A tyrosine on a loop of the target, a GCN5-related N-acetyltransferase from Deinococcus, offers a binder both a ring to lean on and a hydrogen-bonding partner. The site around it combines nonpolar side chains on strands and loops with a helical stretch rich in glutamate. The binder is a nanobody (VHH) of 123 residues.

Target sequence: MKTKTAHLGDAQALYAVYRDSPDYFQMLGTEIPTAAEVELELGLALMDRRRHVELIEHGGQVVGVLDWKEAYPEPQDVTVNLLLLTPPQRGSGLGSRVMWDLESRLPTSTARLMASVLGENPAGARFWERLGYRFAVDARPVMTWYAKPLGTNGTSGPESGAPHGSAGERPVGVSPQALPLRVS

Starting nanobody: DVQLVESGGGLVQPGGSLRLSCAASGFFFFFAVIGWFRQAPGKEREFIGAIYRFINKTFYAVSVKGRFTISRDNSKNTLYLQMNSLRPEDTAVYYCAAGTLNAGLDPRFYEYWGQGTLVTVSS

All structures and outcomes here are computed rather than measured, with the effect of each replacement judged from a prediction of the interface. Residues are numbered sequentially along each chain, not by an antibody scheme.

That tyrosine is the target's Y72, and at the start it meets L101 and F109 of the nanobody's CDR3. The phenylalanine-rich CDR1 reaches target residues including F25, E41 and L44, while CDR2 lies against L28, L118 and V142. Each design is made from, and compared with, the best one so far, called the baseline.

The first design, G99->S/N102->I in CDR3, is a better predicted binder and becomes the baseline. The binder's N102 lies against target L118 and Q177, whereas I102 sits against L118 and M143, two nonpolar residues that plausibly suit a hydrocarbon better than an amide. S99 grazes target Y72, where glycine has no lasting contact. The pose also moves, adding a backbone hydrogen bond between binder F54 and target T30. Because the replacements arrive together, neither can claim the gain alone.

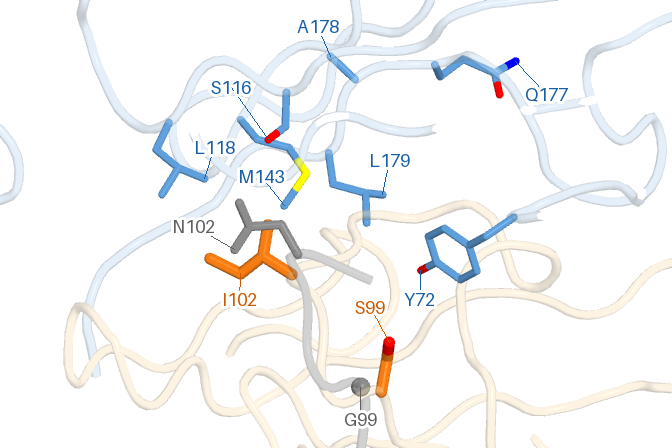
The binder's G99->S/N102->I is shown with old side chains in gray, new ones in orange, and target residues including Y72, L118, M143 and Q177 in blue. Here and below, any dashes link polar atoms that lie close in one sampled model; only those that persist from model to model count as bonds in the text.

R53->H/I55->L, in CDR2, is predicted to be harmless but no improvement, so the baseline stays. In this baseline the binder's R53 has no consistent partner, and histidine only brushes target T30. Leucine at 55 rests on target L28 just as isoleucine does. With little to lose at one position and similar chemistry at the other, a level result is understandable, even though the pose shifts.

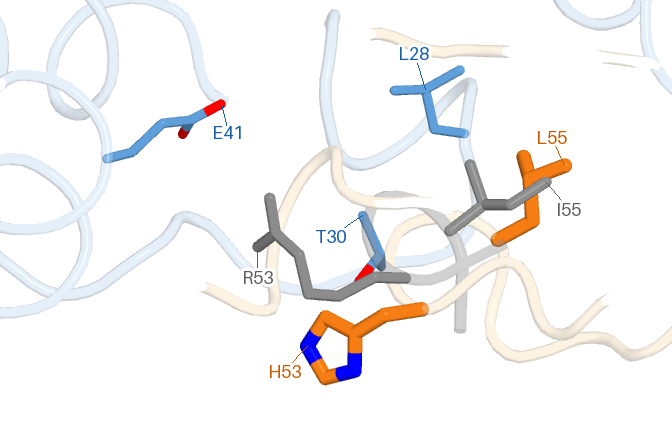
R53->H/I55->L appears beside target L28, T30 and E41.

Removing a side chain outright with I55->G leaves predicted binding about the same, and the replacement is not kept. Glycine gives up the packing against target L28 and merely skims L28, G29 and T30. The nanobody shifts, and its F54 loses the hydrogen bond to target T30. The inference is that the side chain at 55 contributes little in this baseline: a visible contact need not be an important one.

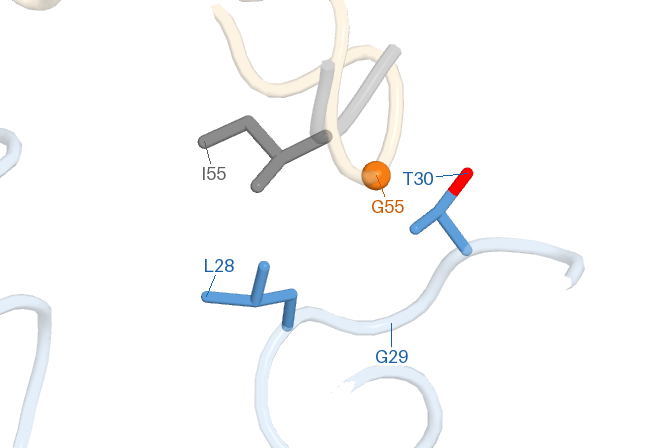
I55->G is shown with target L28, G29 and T30.

S99->R/E111->D is predicted to destabilize the complex greatly and is discarded. The binder's E111 forms a salt bridge with target K69 and lies against Y72, but aspartate, one carbon shorter, holds neither. Meanwhile R99 brings a positive charge close to the same lysine. Trading attraction for repulsion at K69 is a likely cause, although the two replacements cannot be separated. In the altered pose, the salt bridge from binder R108 to target E74 also disappears.

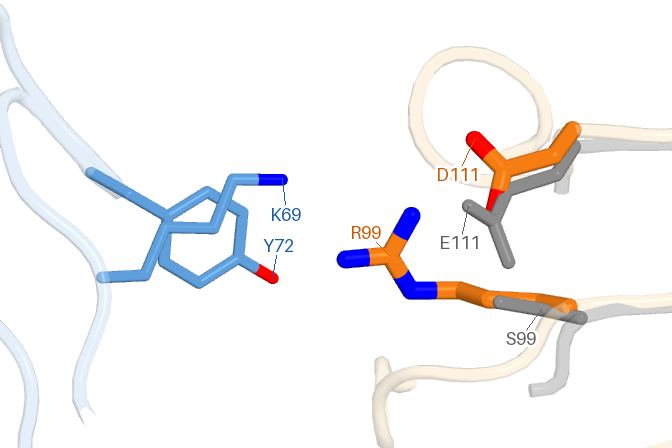
S99->R/E111->D is drawn near target K69 and Y72, with the old binder laid onto the new pose.

With F59->I in CDR2, the nanobody is a far better predicted binder. Phenylalanine touches target P141, V142 and L181, and isoleucine retains just the first two, so the local contacts hardly explain the gain. The pose changes, however, and binder F31 now nestles against target Y18 and F25 and makes a backbone hydrogen bond to E41. The smaller residue may let the nanobody settle in a way that serves CDR1. This design becomes the baseline.

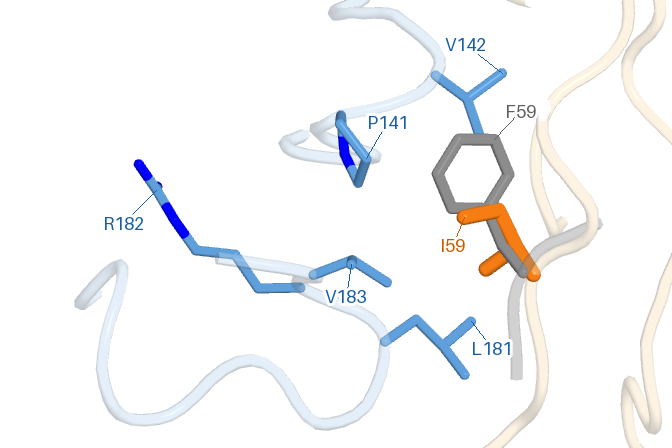
F59->I is seen with target P141, V142 and L181.

F31->L, in CDR1, is predicted to be very harmful and is not adopted. The binder's F31 lies among target Y18, F25 and L118, a setting well suited to an aromatic ring. Leucine, though also hydrophobic, finds no stable contact. As the pose moves, binder F30 loses target P33 and E41, and binder R53 loses the salt bridge it makes with target E37 in this baseline. This lone replacement suggests that the ring's size and flat shape matter beyond simple greasiness.

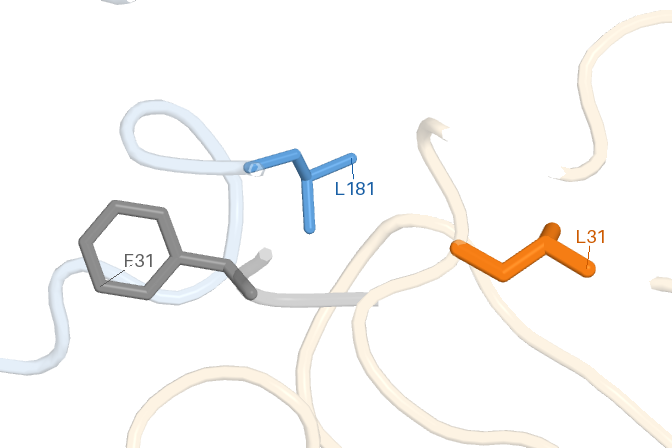
F31->L is shown near target L181, with the old binder superimposed on the new pose.

The design A32->K/S99->V is a much poorer predicted binder, and the baseline stands. Binder A32 only brushes target E41, while lysine forms a salt bridge with it. Valine at 99 grazes target Y72 much as serine does. Yet the nanobody is displaced, parting its F30 from target P33 and E41 and its F31 from Y18. Whichever replacement causes the move, a new charge pair apparently cannot repay the disturbance to CDR1.

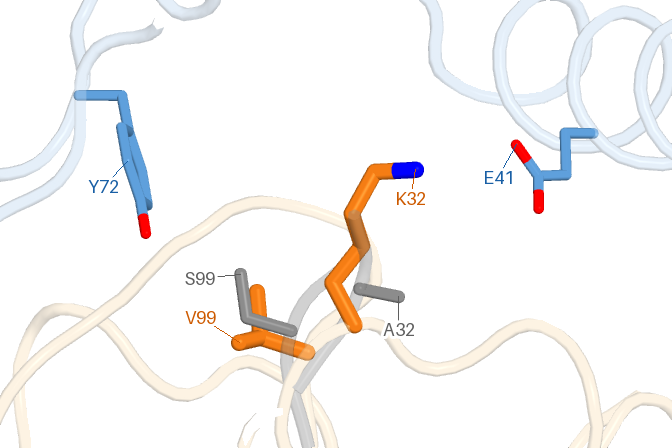
A32->K/S99->V appears with target E41 and Y72.

R53->K/I102->V is predicted to be neutral and is not carried forward. Lysine preserves both of the arginine's interactions, a backbone hydrogen bond to target T30 and the salt bridge with E37. Valine keeps the backbone hydrogen bond to target N81 and the contact with L118, while its other packing partner changes from N81 to M143. Each replacement conserves the chemistry of its position, which probably explains the tolerance.

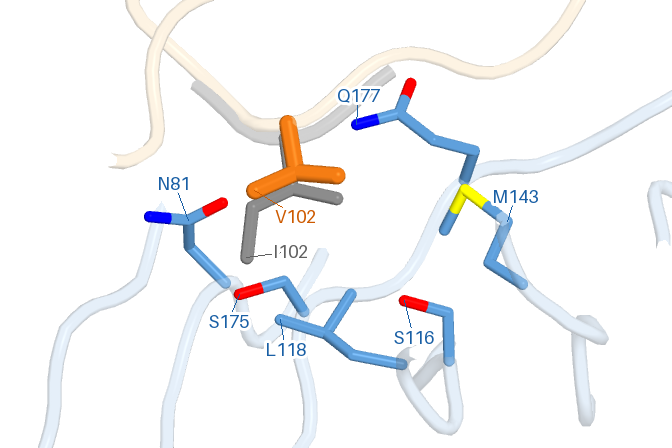
I102->V is drawn among target N81, L118 and M143.

In CDR2, Y52->G/N56->T is predicted to destabilize the complex severely, leaving the baseline as it is. The binder's Y52 rests on target V142, and glycine leaves nothing in its place. Position 56 has only a glancing contact with the target loop at G29 before and after. Loss of the ring, perhaps with added backbone flexibility, is the likelier cause, though it is not tested alone. CDR1 also rearranges, with binder F29 taking over target P33 from F30.

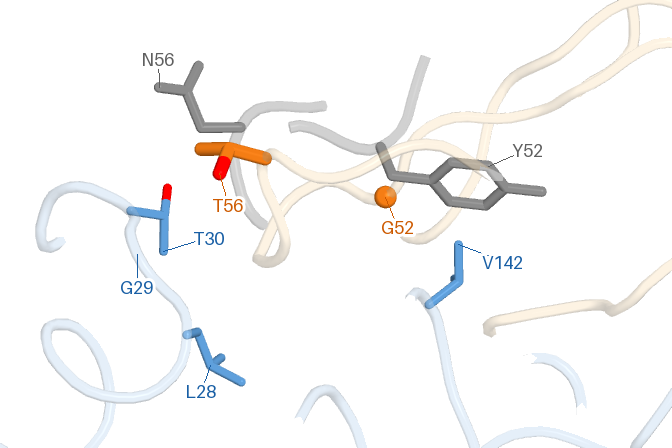
Y52->G/N56->T is shown alongside target L28, G29, T30 and V142.

I55->V/F109->L gives a far poorer predicted binder and is dropped. Valine at 55 keeps target V142 but loses L28. Leucine at 109 retains all of the phenylalanine's target partners, Y72, P73 and W145, so the contacts explain little of so large a fall, although the pose shifts and binder F30 loses its hydrogen bond to target E41. Since position 55 tolerates even glycine in an earlier baseline, suspicion falls on 109, where a ring may fit the two target aromatics better.

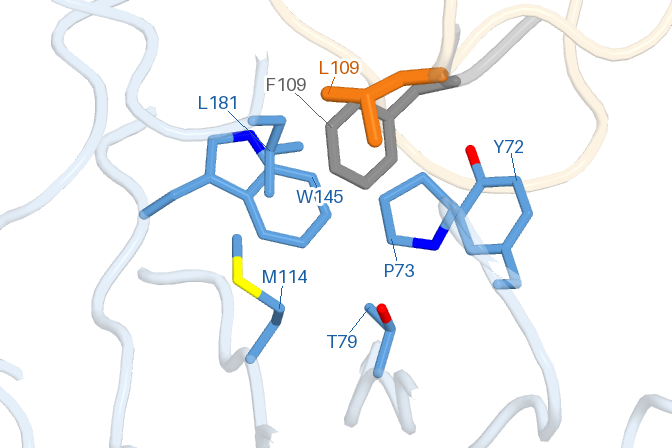
F109->L is seen with target Y72, P73 and W145.

Adding one hydroxyl through F30->Y is predicted to be highly harmful, so phenylalanine stays. The binder's F30 fits against target F25, T30, E31 and P33 and makes a backbone hydrogen bond to E41. Tyrosine ends up elsewhere, in faint contact with target L44 and D48, and neighbouring binder F31 loses its hold on Y18, F25 and E41. The original niche probably lacks either the room or a polar partner for the hydroxyl.

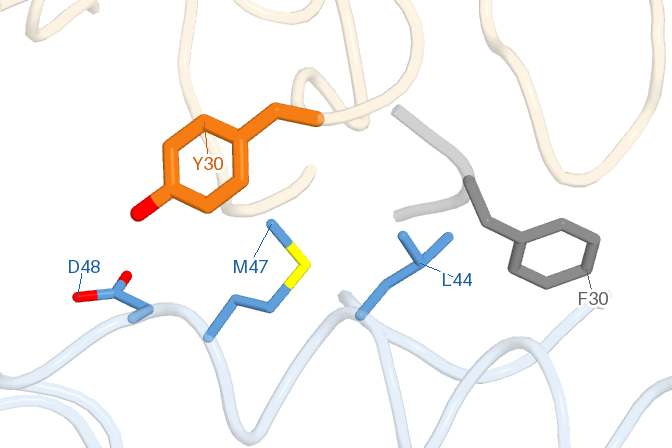
F30->Y appears near target L44, M47 and D48, with the old binder laid onto the new pose.

F29->Y/S99->I is predicted to destabilize the complex strongly and is set aside. Binder position 29 exchanges a light touch on target E41 for one on L40, and I99 meets target Y72 more fully than serine does. Even so, the pose shifts and the binder's F30 and F31 lose contacts. Arginine, valine and isoleucine at 99 all occur in much poorer designs, hinting that a small residue fits best, but each comes with a second replacement.

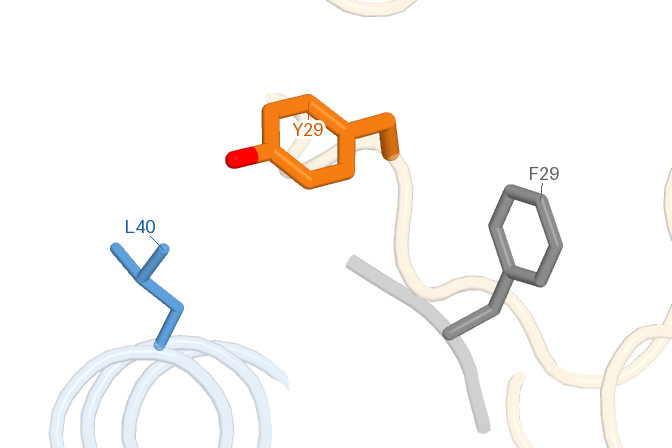
F29->Y is drawn beside target L40, with the old binder overlaid on the new pose.

L105->F/D106->E, in CDR3, is predicted to be helpful and becomes the baseline. Leucine at 105 contacts target A139 and L181, while phenylalanine spans A139, V142 and V183, a nonpolar patch suited to a broad ring. E106 just reaches target V137, where aspartate has no regular partner. The nanobody framework also engages the target's C-terminal tail: binder F47 meets V183, and binder Y60 and V62 form backbone-to-backbone hydrogen bonds with S184 and R182, respectively. The ring may help position that tail, though a contribution from E106 cannot be excluded.

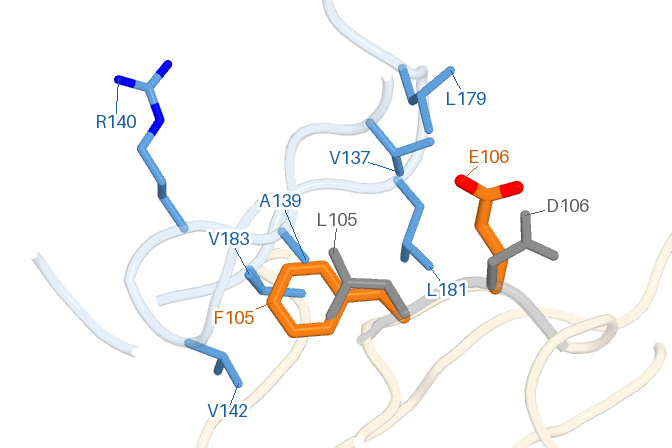
L105->F/D106->E is shown with target V137, A139, V142, L181 and V183.

With Y52->L/F105->L, the nanobody is a much poorer predicted binder, and the baseline is retained. Leucine at 52 still touches target V142, but leucine at 105 keeps only A139. The pose moves, and binder F30 comes away from target F25, P33 and E41. Undoing the ring at 105 may account for part of the loss. Earlier baselines keep F30 seated with L105, however, and both designs that remove Y52 fare badly, which suggests that the tyrosine supports the pose.

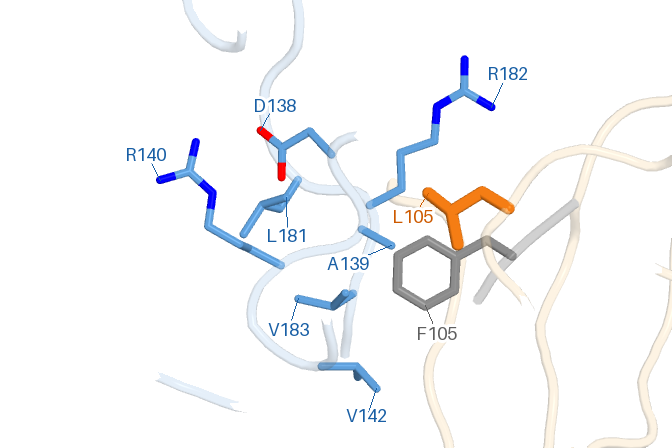
F105->L appears among target A139, V142 and V183.

I59->H/I102->L is predicted neither to stabilize nor to destabilize the complex appreciably, so the baseline is unchanged. Here binder I59 lies against target V183 and S184, whereas histidine lies against P141 and V142. Leucine at 102 keeps the packing with target N81, L118 and M143, while its backbone hydrogen bond moves from N81 to Y72. The tail contacts of binder F47, Y60 and V62 vanish, and binder R108 and F109 gain target P73 and V137, respectively. Either these changes offset one another or the tail contacts are dispensable.

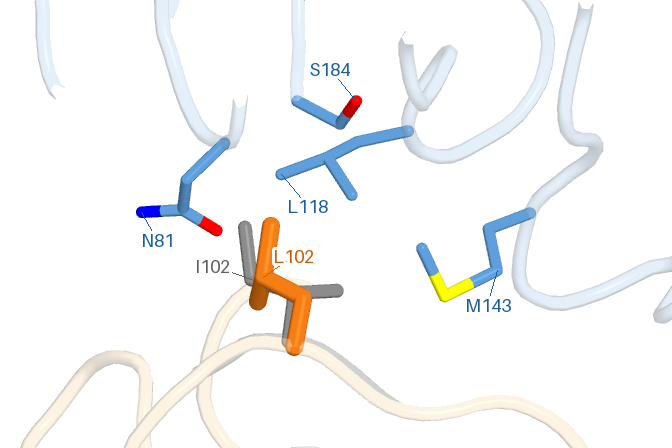
I102->L is seen with target N81, L118 and M143.

The best design overall carries F59->I/G99->S/N102->I/L105->F/D106->E. It is a far better predicted binder than the starting nanobody, and its interface is modelled with confidence.

Final nanobody: DVQLVESGGGLVQPGGSLRLSCAASGFFFFFAVIGWFRQAPGKEREFIGAIYRFINKTIYAVSVKGRFTISRDNSKNTLYLQMNSLRPEDTAVYYCAASTLIAGFEPRFYEYWGQGTLVTVSS

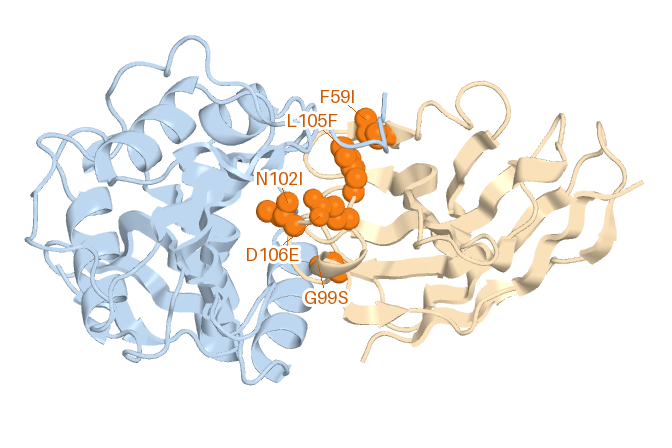
The whole final complex shows the target in pale blue and the binder in pale orange, with side chains that differ from the start as orange spheres.

For this target, the predictions favor a binder with well-seated aromatic rings. The clearest cases are phenylalanines at binder positions 30 and 31, covering target Y18, F25 and P33, with backbone hydrogen bonds to E41. Paired replacements also point, less directly, to binder Y52 on target V142, F105 on the A139, V142 and V183 patch, and F109 against Y72 and W145. Binder position 102 suits an aliphatic residue facing target L118 and M143, with isoleucine, valine and leucine all accepted. At binder position 59, isoleucine is much preferred to phenylalanine, and histidine appears tolerable. The predictions also lean toward a small residue at binder position 99 and a glutamate at 111 to reach target K69, while binder positions 53 and 55 allow some variation.

They disfavor leucine at binder position 31, tyrosine at 30 and, more tentatively, loss of the rings at 52 and 109 or a positive charge beside target K69. Above all, they disfavor replacements that unseat CDR1, even when a new salt bridge or closer packing appears at the replaced residue.